# Nanobody design against a YokE-like PH domain-containing protein

The target is a YokE-like PH domain-containing protein from Actinomycetes.

Target sequence: MPVPRPLRERCREFLGIDGEIRYIFPALAFGGGAGFIFVVTDDQVAVISTGAMSRGTPRSVWGSYPRGTRIGPVETGVGASFEFGGAVFELDDEYVPVVNAADAEIFARDSLPRDPLPDL

Starting nanobody, numbered sequentially along the chain: EVQLVESGGGLVQAGGSLRLSCAASGFLSKKSINYWYRQAPGKQRVVVASIDDDGGTDYSNSVKGRFTISRDNAKNTVYLQMNSLKPEDTAVYYCARLDPYDGRFYSHWGQGTQVTVSS

Backbone model:
Amino acid sequence: MPVPRPLRERCREFLGIDGEIRYIFPALAFGGGAGFIFVVTDDQVAVISTGAMSRGTPRSVWGSYPRGTRIGPVETGVGASFEFGGAVFELDDEYVPVVNAADAEIFARDSLPRDPLPDL
Amino acid sequence: EVQLVESGGGLVQAGGSLRLSCAASGFLSKKSINYWYRQAPGKQRVVVASIDDDGGTDYSNSVKGRFTISRDNAKNTVYLQMNSLKPEDTAVYYCARLDPYDGRFYSHWGQGTQVTVSS
């Protein structure tokens, strides 16, 4: 009997990576019709197509970008969305913190409200 | 530069069939995903079928088992075979294409073709 695989494990196998997946989130482009998974590792942002309705089934790598590539900002008005690679992506609100965390790992000082920080 | 042209729409009675075609021209990426969307009166445009670069297909639950997306790479044409049509399938149908190229994602749309299913 096959055991269901978590999204993270399926993407690891599909990309053939041994390292840590630091952040992962699904997103939709194209008015909700195009499914993608963003996978963030130490050295890249990979954008994996899952087809129109099958969000958990990787099908092809559509882009691989240097880790320093900004993913957000996420616009949060009526729903959550961001622009990446010239396309608008929509994501469930539960993943907004994931996008913010991925960007903050690289751009933290520019992304946070100012307060005094101790010199260390 | 990429152009998509739909054909095959029309008026059909419930239970009938139609085949839509979407001919593509211009520079076409190998990694593209092709889609059929529809927009019913007063509703948002929604995806009904897709076919990816490896030939994998997906369908919305409302059309699964009745509609079949296919393509002919030699003709750069994507098809939607619509069987067992219902009045709720009445909509403008659009073909669409998403092309990854040079680190960016490009979307292309046809002009739409009307499908009307009478009871």
């Amino acid at each position: 009997m096959p055991v269901p695989r978590p999204l993270r494990e399926r993407c690891r196998e599909f990309l053939g990576i041994d390292g840590e997946i630091r952040y992962i989130f699904p997103a939709l482009a194209f008015g909700g019709g195009a499914g993608f998974i963003f996978v963030v590792t130490d050295d890249q942002v990979a954008v994996i197509s899952t087809g129109a309705m099958s969000r958990g089934t990787p099908r092809s790598v559509w882009g691989s970008y240097p880790r320093g590539t900004r993913i957000g900002p996420v616009e949060t008005g009526v729903g959550a969305s961001f622009e990446f690679g010239g396309a608008v992506f929509e994501l469930d609100d539960e993943y907004v913190p994931v996008v913010n965390a991925a960007d903050a790992e690289i751009f933290a000082r520019d992304s946070l409200p100012r307060d005094p920080l101790p010199d260390l | 530069e990429v152009q998509l042209v739909e054909s095959g729409g029309g008026l059909v009675q419930a239970g009938g069939s139609l085949r839509l075609s979407c001919a593509a021209s211009g520079f076409l990426s190998k990694k593209s995903i092709n889609y059929w969307y529809r927009q019913a009166p007063g509703k948002q445009r929604v995806v009904v079928a897709s076919i990816d670069d490896d030939g994998g297909t997906d369908y919305s639950n409302s059309v699964k088992g009745r509609f079949t997306i296919s393509r002919d790479n030699a003709k750069n044409t994507v098809y939607l075979q619509m069987n067992s049509l219902k009045p709720e399938d009445t909509a403008v149908y659009y073909c669409a294409r998403l092309d990854p190229y040079d680190g960016r994602f490009y979307s292309h749309w046809g002009q739409g073709t009307q499908v009307t299913v009478s009871s």

All structures and binding outcomes here are predictions from computer-built interfaces, not measurements.

Candidate 1. If the binder takes on S107P, its engagement with the target is predicted to be enhanced. Ser107 in the binder's CDR3 lies against target Phe30, and proline keeps that contact. Its nonpolar ring may suit the aromatic side chain better than a hydroxyl does, and it may also stiffen the loop. The swap is carried forward.

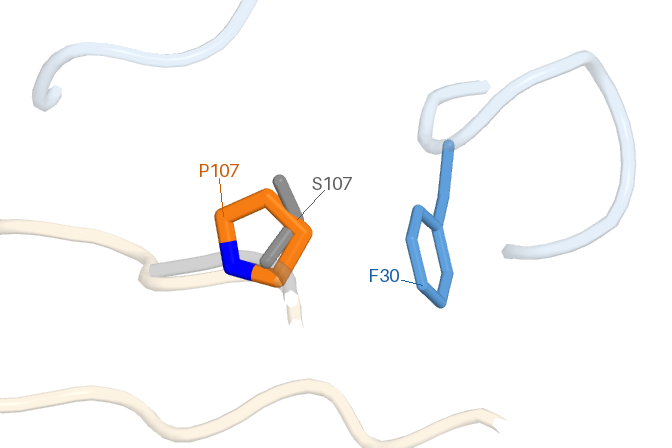
S107P beside target Phe30, with the old side chain in gray, the new one in orange and the target in blue. Each close-up shows one of several predicted models, with close polar atoms joined by dashes; a bond that most other predictions lack is treated as absent in the text.

Candidate 2. The predicted outcome for K31I, compared with the best design so far, is a loss. Lys31 in the binder's CDR1 hydrogen-bonds to the backbone of target Val61 and rests against target Trp62. The variant cannot be placed reliably on the target. Lysine offers both a hydrocarbon stem and a polar tip, and isoleucine probably falls short because it supplies only the hydrocarbon. Lys31 stays.

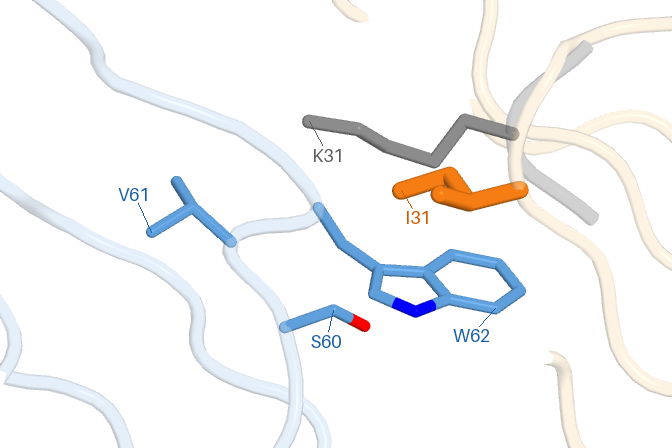
K31I with target Ser60, Val61 and Trp62.

Candidate 3. Grafting S50N onto the best design so far loosens its predicted grip on the target. Ser50 in the binder's CDR2 forms a hydrogen bond with target Arg59, while the asparagine variant has no dependable bound model. Asparagine can also form hydrogen bonds, so the difficulty may lie in its greater size or different geometry. The swap is dropped.

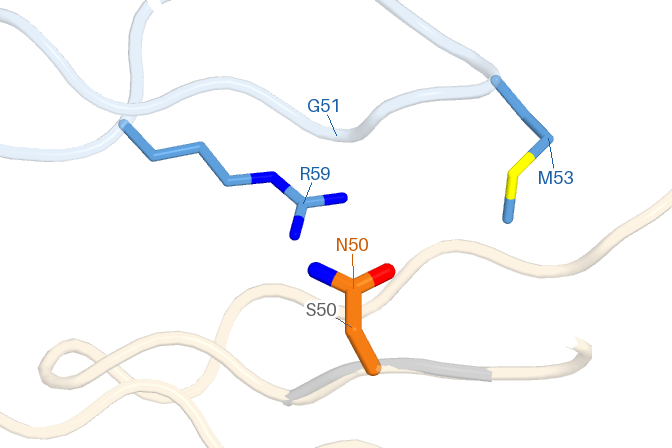
S50N, overlaid on the earlier design's pose, with target Gly51, Met53 and Arg59.

Candidate 4. If the binder takes on L98F, its engagement is expected to be severely impaired. Leu98 in CDR3 sits among the target's aromatic Phe30, Phe36 and Trp62. With phenylalanine there, the binder's placement becomes uncertain. Both side chains are hydrophobic, which suggests that shape matters here and that a larger, rigid ring fits less well than branched leucine. Leu98 stays.

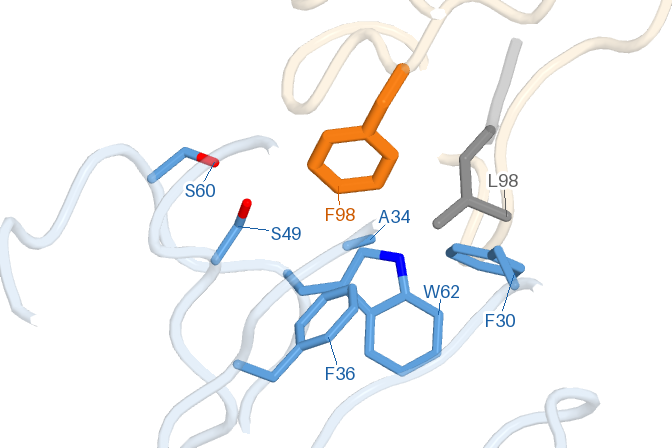
L98F among target Phe30, Ala34, Phe36 and Trp62.

Candidate 5. For S32D/D58S/F105R, the computed outcome against the best design so far is a large loss. Before the swaps, binder Ser32 only grazes target Trp62, but binder Asp58 hydrogen-bonds to target Ser54 and the backbone of Ala52 and Met53. Binder Phe105 lies in a hydrophobic patch that includes target Val47, Trp62, Phe84, Ala87 and Phe89. No trustworthy complex emerges for the variant. Shortening residue 58 and putting a charge into that patch are both plausible causes, but their effects cannot be separated. None of the swaps is kept.

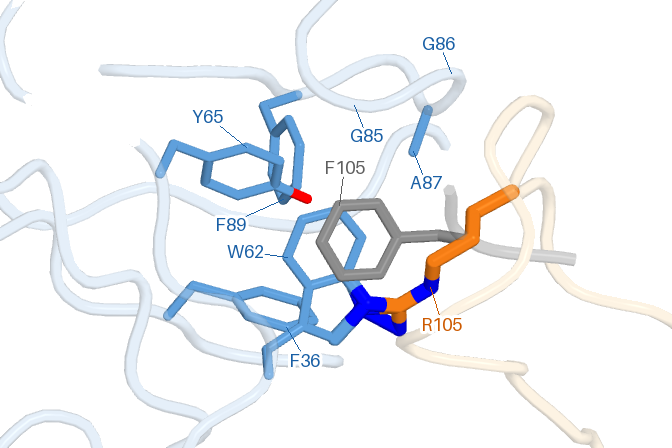
F105R with target Phe36, Trp62, Tyr65, Gly85, Ala87 and Phe89.

Candidate 6. Adding L98W to the best design so far greatly weakens its predicted hold. Tryptophan replaces the binder leucine that meets target Phe30, Phe36 and Trp62, and the modelling no longer settles on a bound arrangement. Together with candidate 4, this suggests that the target's aromatic cluster is better matched by a medium aliphatic side chain than by another ring. Leu98 is retained.

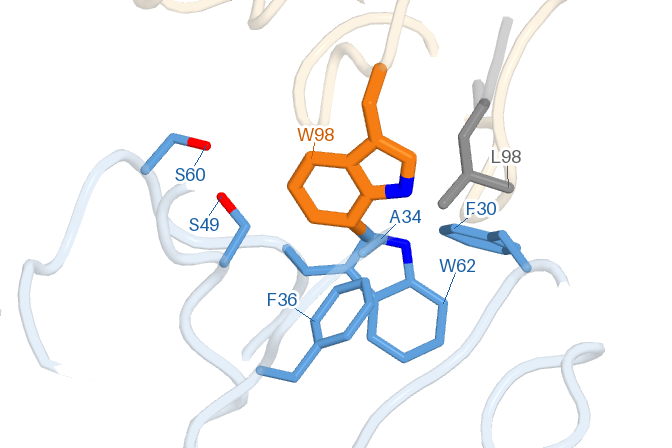
L98W among target Phe30, Ala34, Phe36 and Trp62.

Candidate 7. If the binder takes on K30R, its engagement is predicted to be strongly impaired. Lys30 in the binder's CDR1 has no lasting contact with the target, and the arginine variant cannot be positioned with confidence. The swap preserves the positive charge, and the contacts do not explain the result. Lys30 stays.

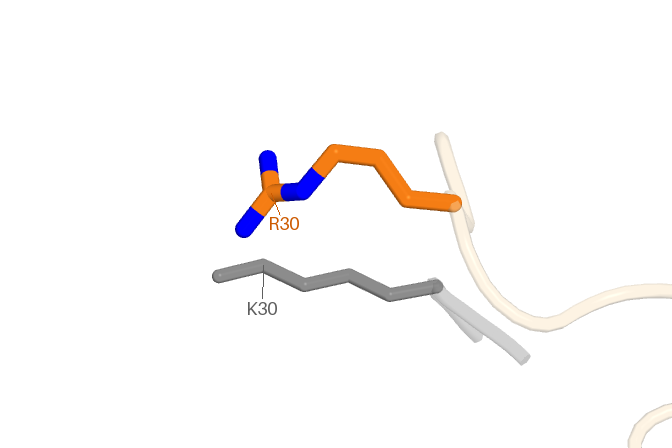
K30R, overlaid on the earlier design's pose, with no target residue near enough to be drawn.

Candidate 8. The predicted outcome for P100Y, relative to the best design so far, is a large gain. Pro100 in the binder's CDR3 touches only target Trp62. Tyrosine keeps that contact, extends over target Gly63 and hydrogen-bonds to target Tyr65. Glycine leaves the strand's surface open, so a flat ring with a polar tip probably suits this spot. Elsewhere, binder Phe105 gains contact with target Phe36, and binder Lys31 moves its hydrogen bond from the backbone of target Val61 to Ser60. The swap is carried forward with S107P.

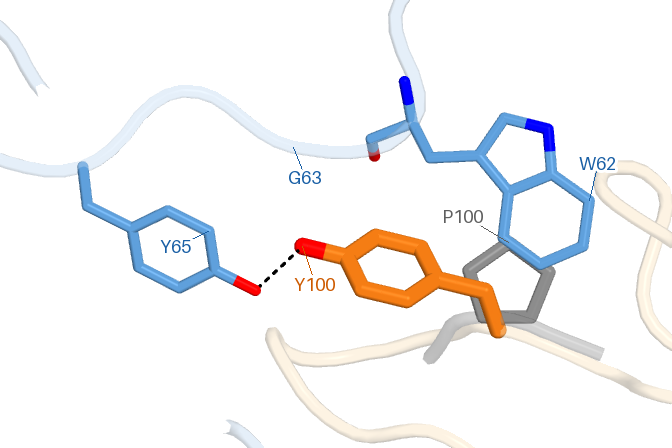
P100Y with target Trp62, Gly63 and Tyr65.

Candidate 9. Grafting G103F onto the best design so far leaves its modelled grip about the same. Gly103 in CDR3 uses its backbone to hydrogen-bond to target Tyr65. Phenylalanine preserves the bond and adds packing against the same residue. The position evidently has room for a ring, but an added contact need not bring a gain. Gly103 is kept.

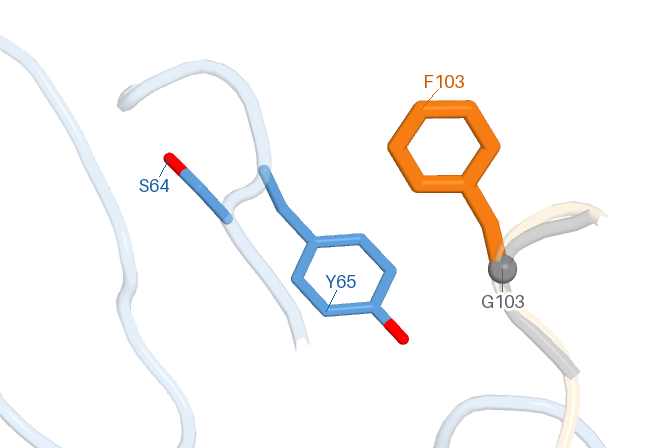
G103F with target Ser64 and Tyr65.

Candidate 10. With A96V, the binder's engagement is expected to be impaired. Ala96, at the base of CDR3, lies against target Phe30. Valine makes no consistent target contact, and the binder's framework Trp109 also loses touch with Phe30. The branched side chain may disturb the close fit around that ring, so that more hydrophobic bulk yields less packing. Ala96 stays.

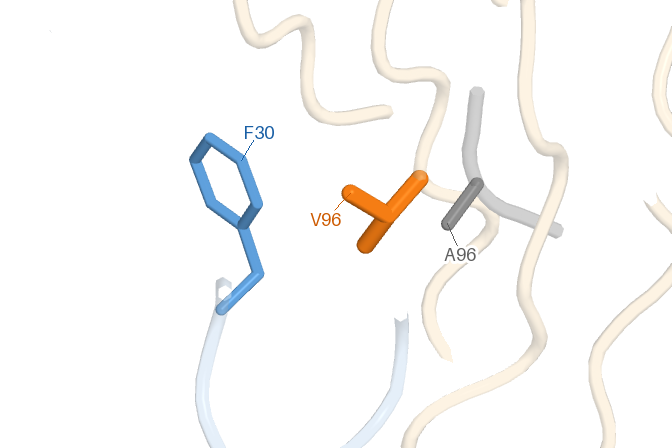
A96V beside target Phe30.

Candidate 11. The computed outcome for H108Y, set against the best design so far, is a wash. His108 in the binder's CDR3 only brushes target Phe30, and tyrosine does the same. The position seems too peripheral for this exchange of rings to matter, and the swap is not adopted.

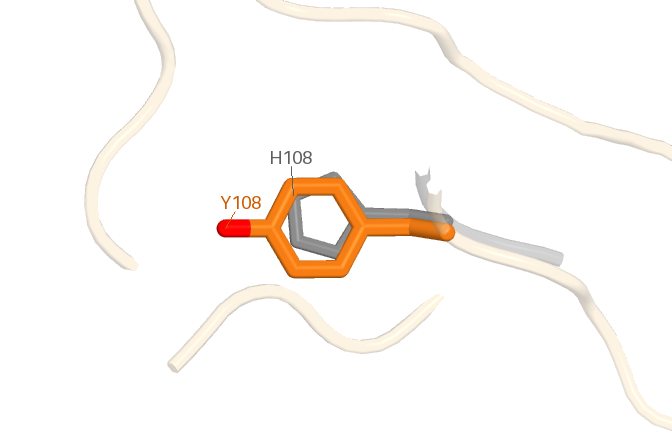
H108Y, with no target residue close enough to be shown.

Candidate 12. Introducing D58N/L98F/Y100R into the best design so far sharply loosens its predicted grip. Binder Asn58 touches target Ala52 but lacks the aspartate's hydrogen bonds to target Met53 and Ser54. Binder Phe98 keeps leucine's aromatic neighbours and also reaches target Ala29 and Ala87. Binder Arg100 lies along target Trp62 and bonds to its backbone, giving up target Gly63 and Tyr65. L98F was already costly alone, so its wider contacts should not be read as a benefit, though any of the swaps may contribute here. All are discarded.

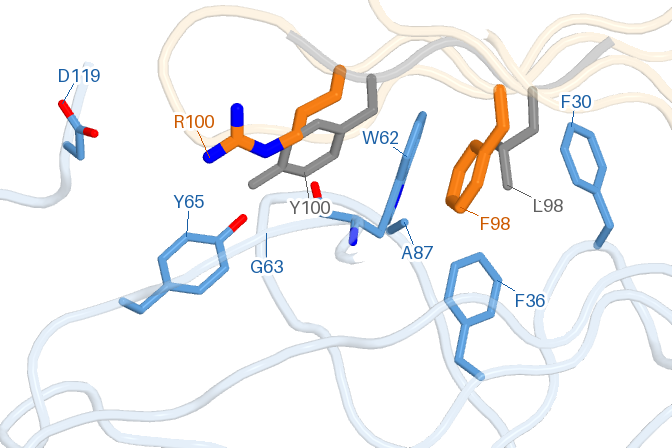
L98F and Y100R with target Phe30, Phe36, Trp62, Gly63, Tyr65 and Ala87.

Candidate 13. If the binder takes on D52F/D54Q/D99E, its engagement is predicted to be enhanced. In CDR2, Asp52 forms a salt bridge with target Arg59, whereas Phe52 lies against target Thr50, Gly51 and Arg59. Binder residue 54 has no stable target contact in either form, and residue 99 goes from none to a glancing touch on target Trp62. Binder Lys31 shifts its hydrogen bond from target Ser60 to the backbone of Trp62. The ring's broader packing may outweigh the lost salt bridge, but no candidate isolates it. All three swaps are carried forward.

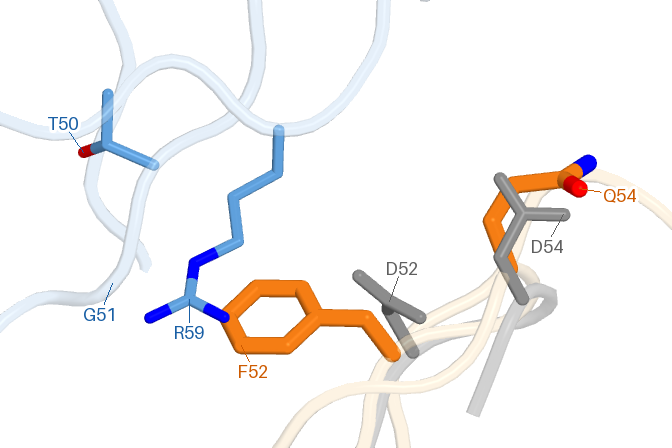
D52F and D54Q with target Thr50, Gly51 and Arg59.

Candidate 14. For Y100R alone, the predicted outcome against the best design so far is a loss. Binder Tyr100 covers target Trp62, Gly63 and Tyr65 and hydrogen-bonds to the last. Arginine engages only Trp62, through packing and a bond to its backbone. Other contacts shift too: binder Thr57 gains a backbone hydrogen bond to target Arg59, while binder Lys31 and Asp58 lose theirs to the backbone of target Trp62 and Ser54, respectively. A flexible, charged chain appears to cover this strand less well than a ring. Tyr100 stays.

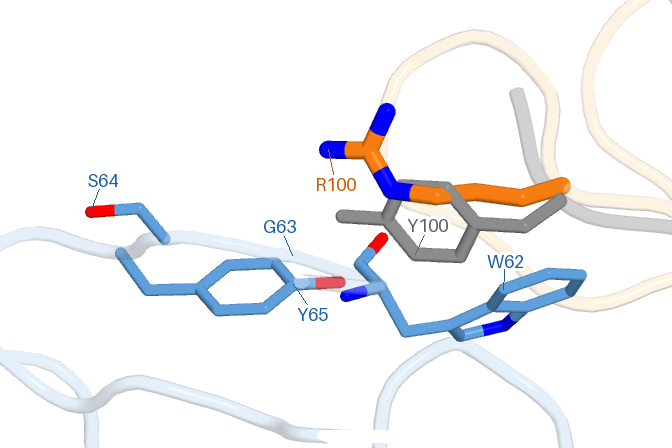
Y100R with target Trp62, Gly63, Ser64 and Tyr65.

Candidate 15. Grafting D58S/Y59M/R104Q onto the best design so far greatly reduces its expected hold. Beforehand, binder Asp58 hydrogen-bonds to the target loop at Met53 and Ser54, binder Tyr59 skims Met53, and binder Arg104 rests on target Gly85. The variant's binding geometry is unresolved. Losing the aspartate is a reasonable suspect, as in candidate 5, but the other swaps may share the cost. None is kept.

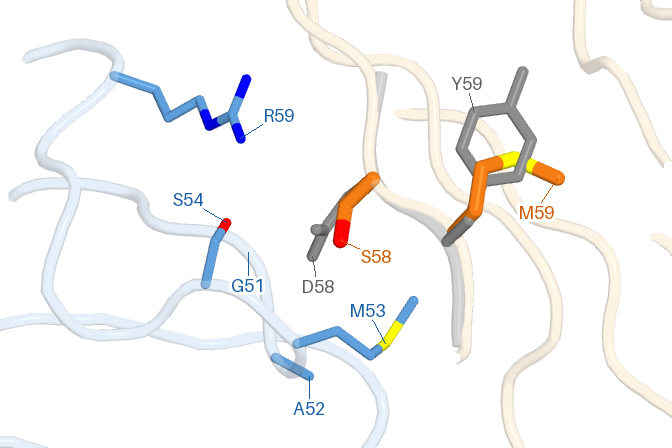
D58S and Y59M, overlaid on the earlier design's pose, with target Gly51, Ala52, Met53, Ser54 and Arg59.

Candidate 16. If the binder takes on D58T, its engagement is predicted to be heavily impaired. The hydrogen bonds from binder Asp58 to target Met53 and Ser54 disappear, and threonine makes only faint contact with target Thr50, Ala52 and Arg59. This single swap shows that the position matters in its own right. A carboxylate can accept hydrogen bonds from neighbouring backbone amides and a serine hydroxyl at once, which threonine probably lacks the reach and charge to do. Asp58 stays.

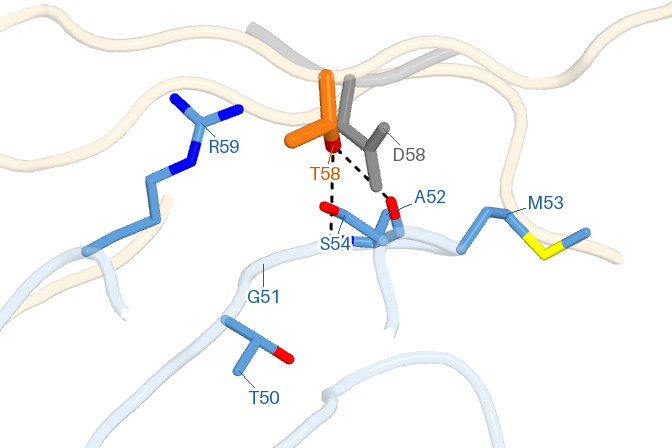
D58T with target Thr50 through Ser54 and Arg59.

Candidate 17. The modelled outcome for F52S/T57Y/L98V, compared with the best design so far, is a large loss. Binder Phe52 covers target Thr50, Gly51 and Arg59, binder Thr57 lightly touches Arg59, and binder Leu98 meets target Phe30, Phe36 and Trp62. The variant gives no reliable structure of the complex. Smaller side chains at 52 and 98 may leave both patches underfilled, although an effect of the new tyrosine cannot be excluded. The swaps are dropped.

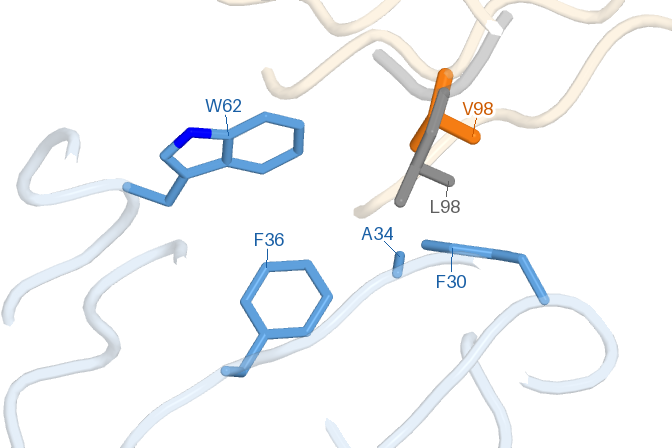
L98V among target Phe30, Ala34, Phe36 and Trp62.

Candidate 18. Applying F52D/G56S/Y100P to the best design so far greatly loosens its predicted grip. The restored binder Asp52 only grazes target Arg59, without its former salt bridge, and binder residue 56 remains marginal to that arginine. Binder Pro100 keeps target Trp62 but loses Gly63 and Tyr65, and binder Lys31 loses its contacts with Trp62. The result agrees with candidate 8 on the value of tyrosine at 100, though the loss cannot be divided among the swaps. None is adopted.

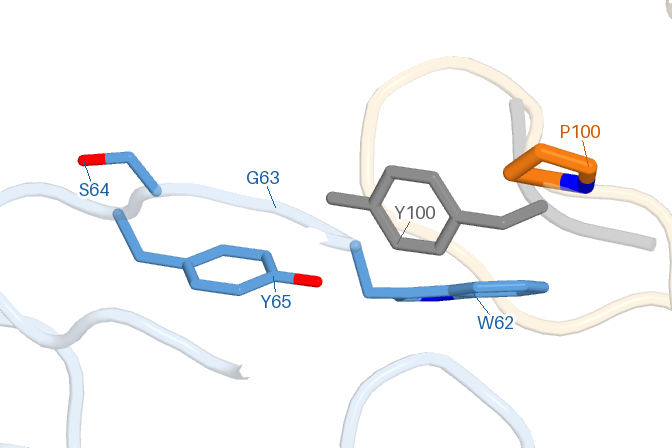
Y100P with target Trp62, Gly63, Ser64 and Tyr65.

The best design overall is candidate 13, which carries D52F/D54Q/D99E/P100Y/S107P. It is predicted to bind far better than the starting nanobody, and its interface is modelled with confidence.

Final sequence: EVQLVESGGGLVQAGGSLRLSCAASGFLSKKSINYWYRQAPGKQRVVVASIFDQGGTDYSNSVKGRFTISRDNAKNTVYLQMNSLKPEDTAVYYCARLEYYDGRFYPHWGQGTQVTVSS

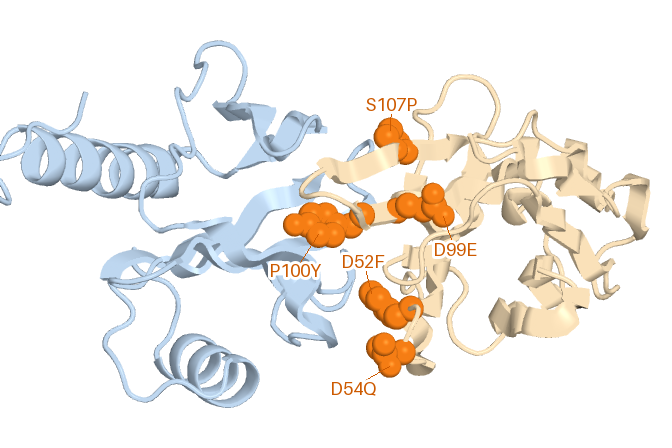
The final complex, with the target in pale blue, the binder in pale orange and the side chains that differ from the start as orange spheres.

The predictions favor a binder whose CDR3 closely fits the target's aromatic surface. Tyrosine at binder position 100 gives the clearest single gain, spanning target Trp62, Gly63 and Tyr65 where proline and arginine reach only Trp62. Leucine is preferred at 98, between target Phe30, Phe36 and Trp62. Around target Phe30, the favored binder residues are a small alanine at 96 and proline at 107, alongside the unvaried Tyr35, Tyr37 and Trp109. Binder Phe105 meets target Phe36, Trp62, Ala87 and Phe89 and pairs backbone to backbone with target Gly85. It probably needs to stay hydrophobic, although it was changed only in combination.

Outside CDR3, the predictions favor binder Asp58 for hydrogen bonding to the target's Met53 and Ser54 loop, Lys31 for mixed polar and nonpolar contact at target Trp62, and serine over asparagine at 50. Binder Phe52 against target Arg59 is supported as part of D52F/D54Q/D99E.

The predictions argue against aromatic bulk at binder position 98, valine at 96, isoleucine at 31, arginine at 100 and giving up the aspartate at 58. They also disfavor K30R, for reasons the contacts do not reveal. Phenylalanine at 103 and tyrosine at 108 are tolerated but bring no predicted gain.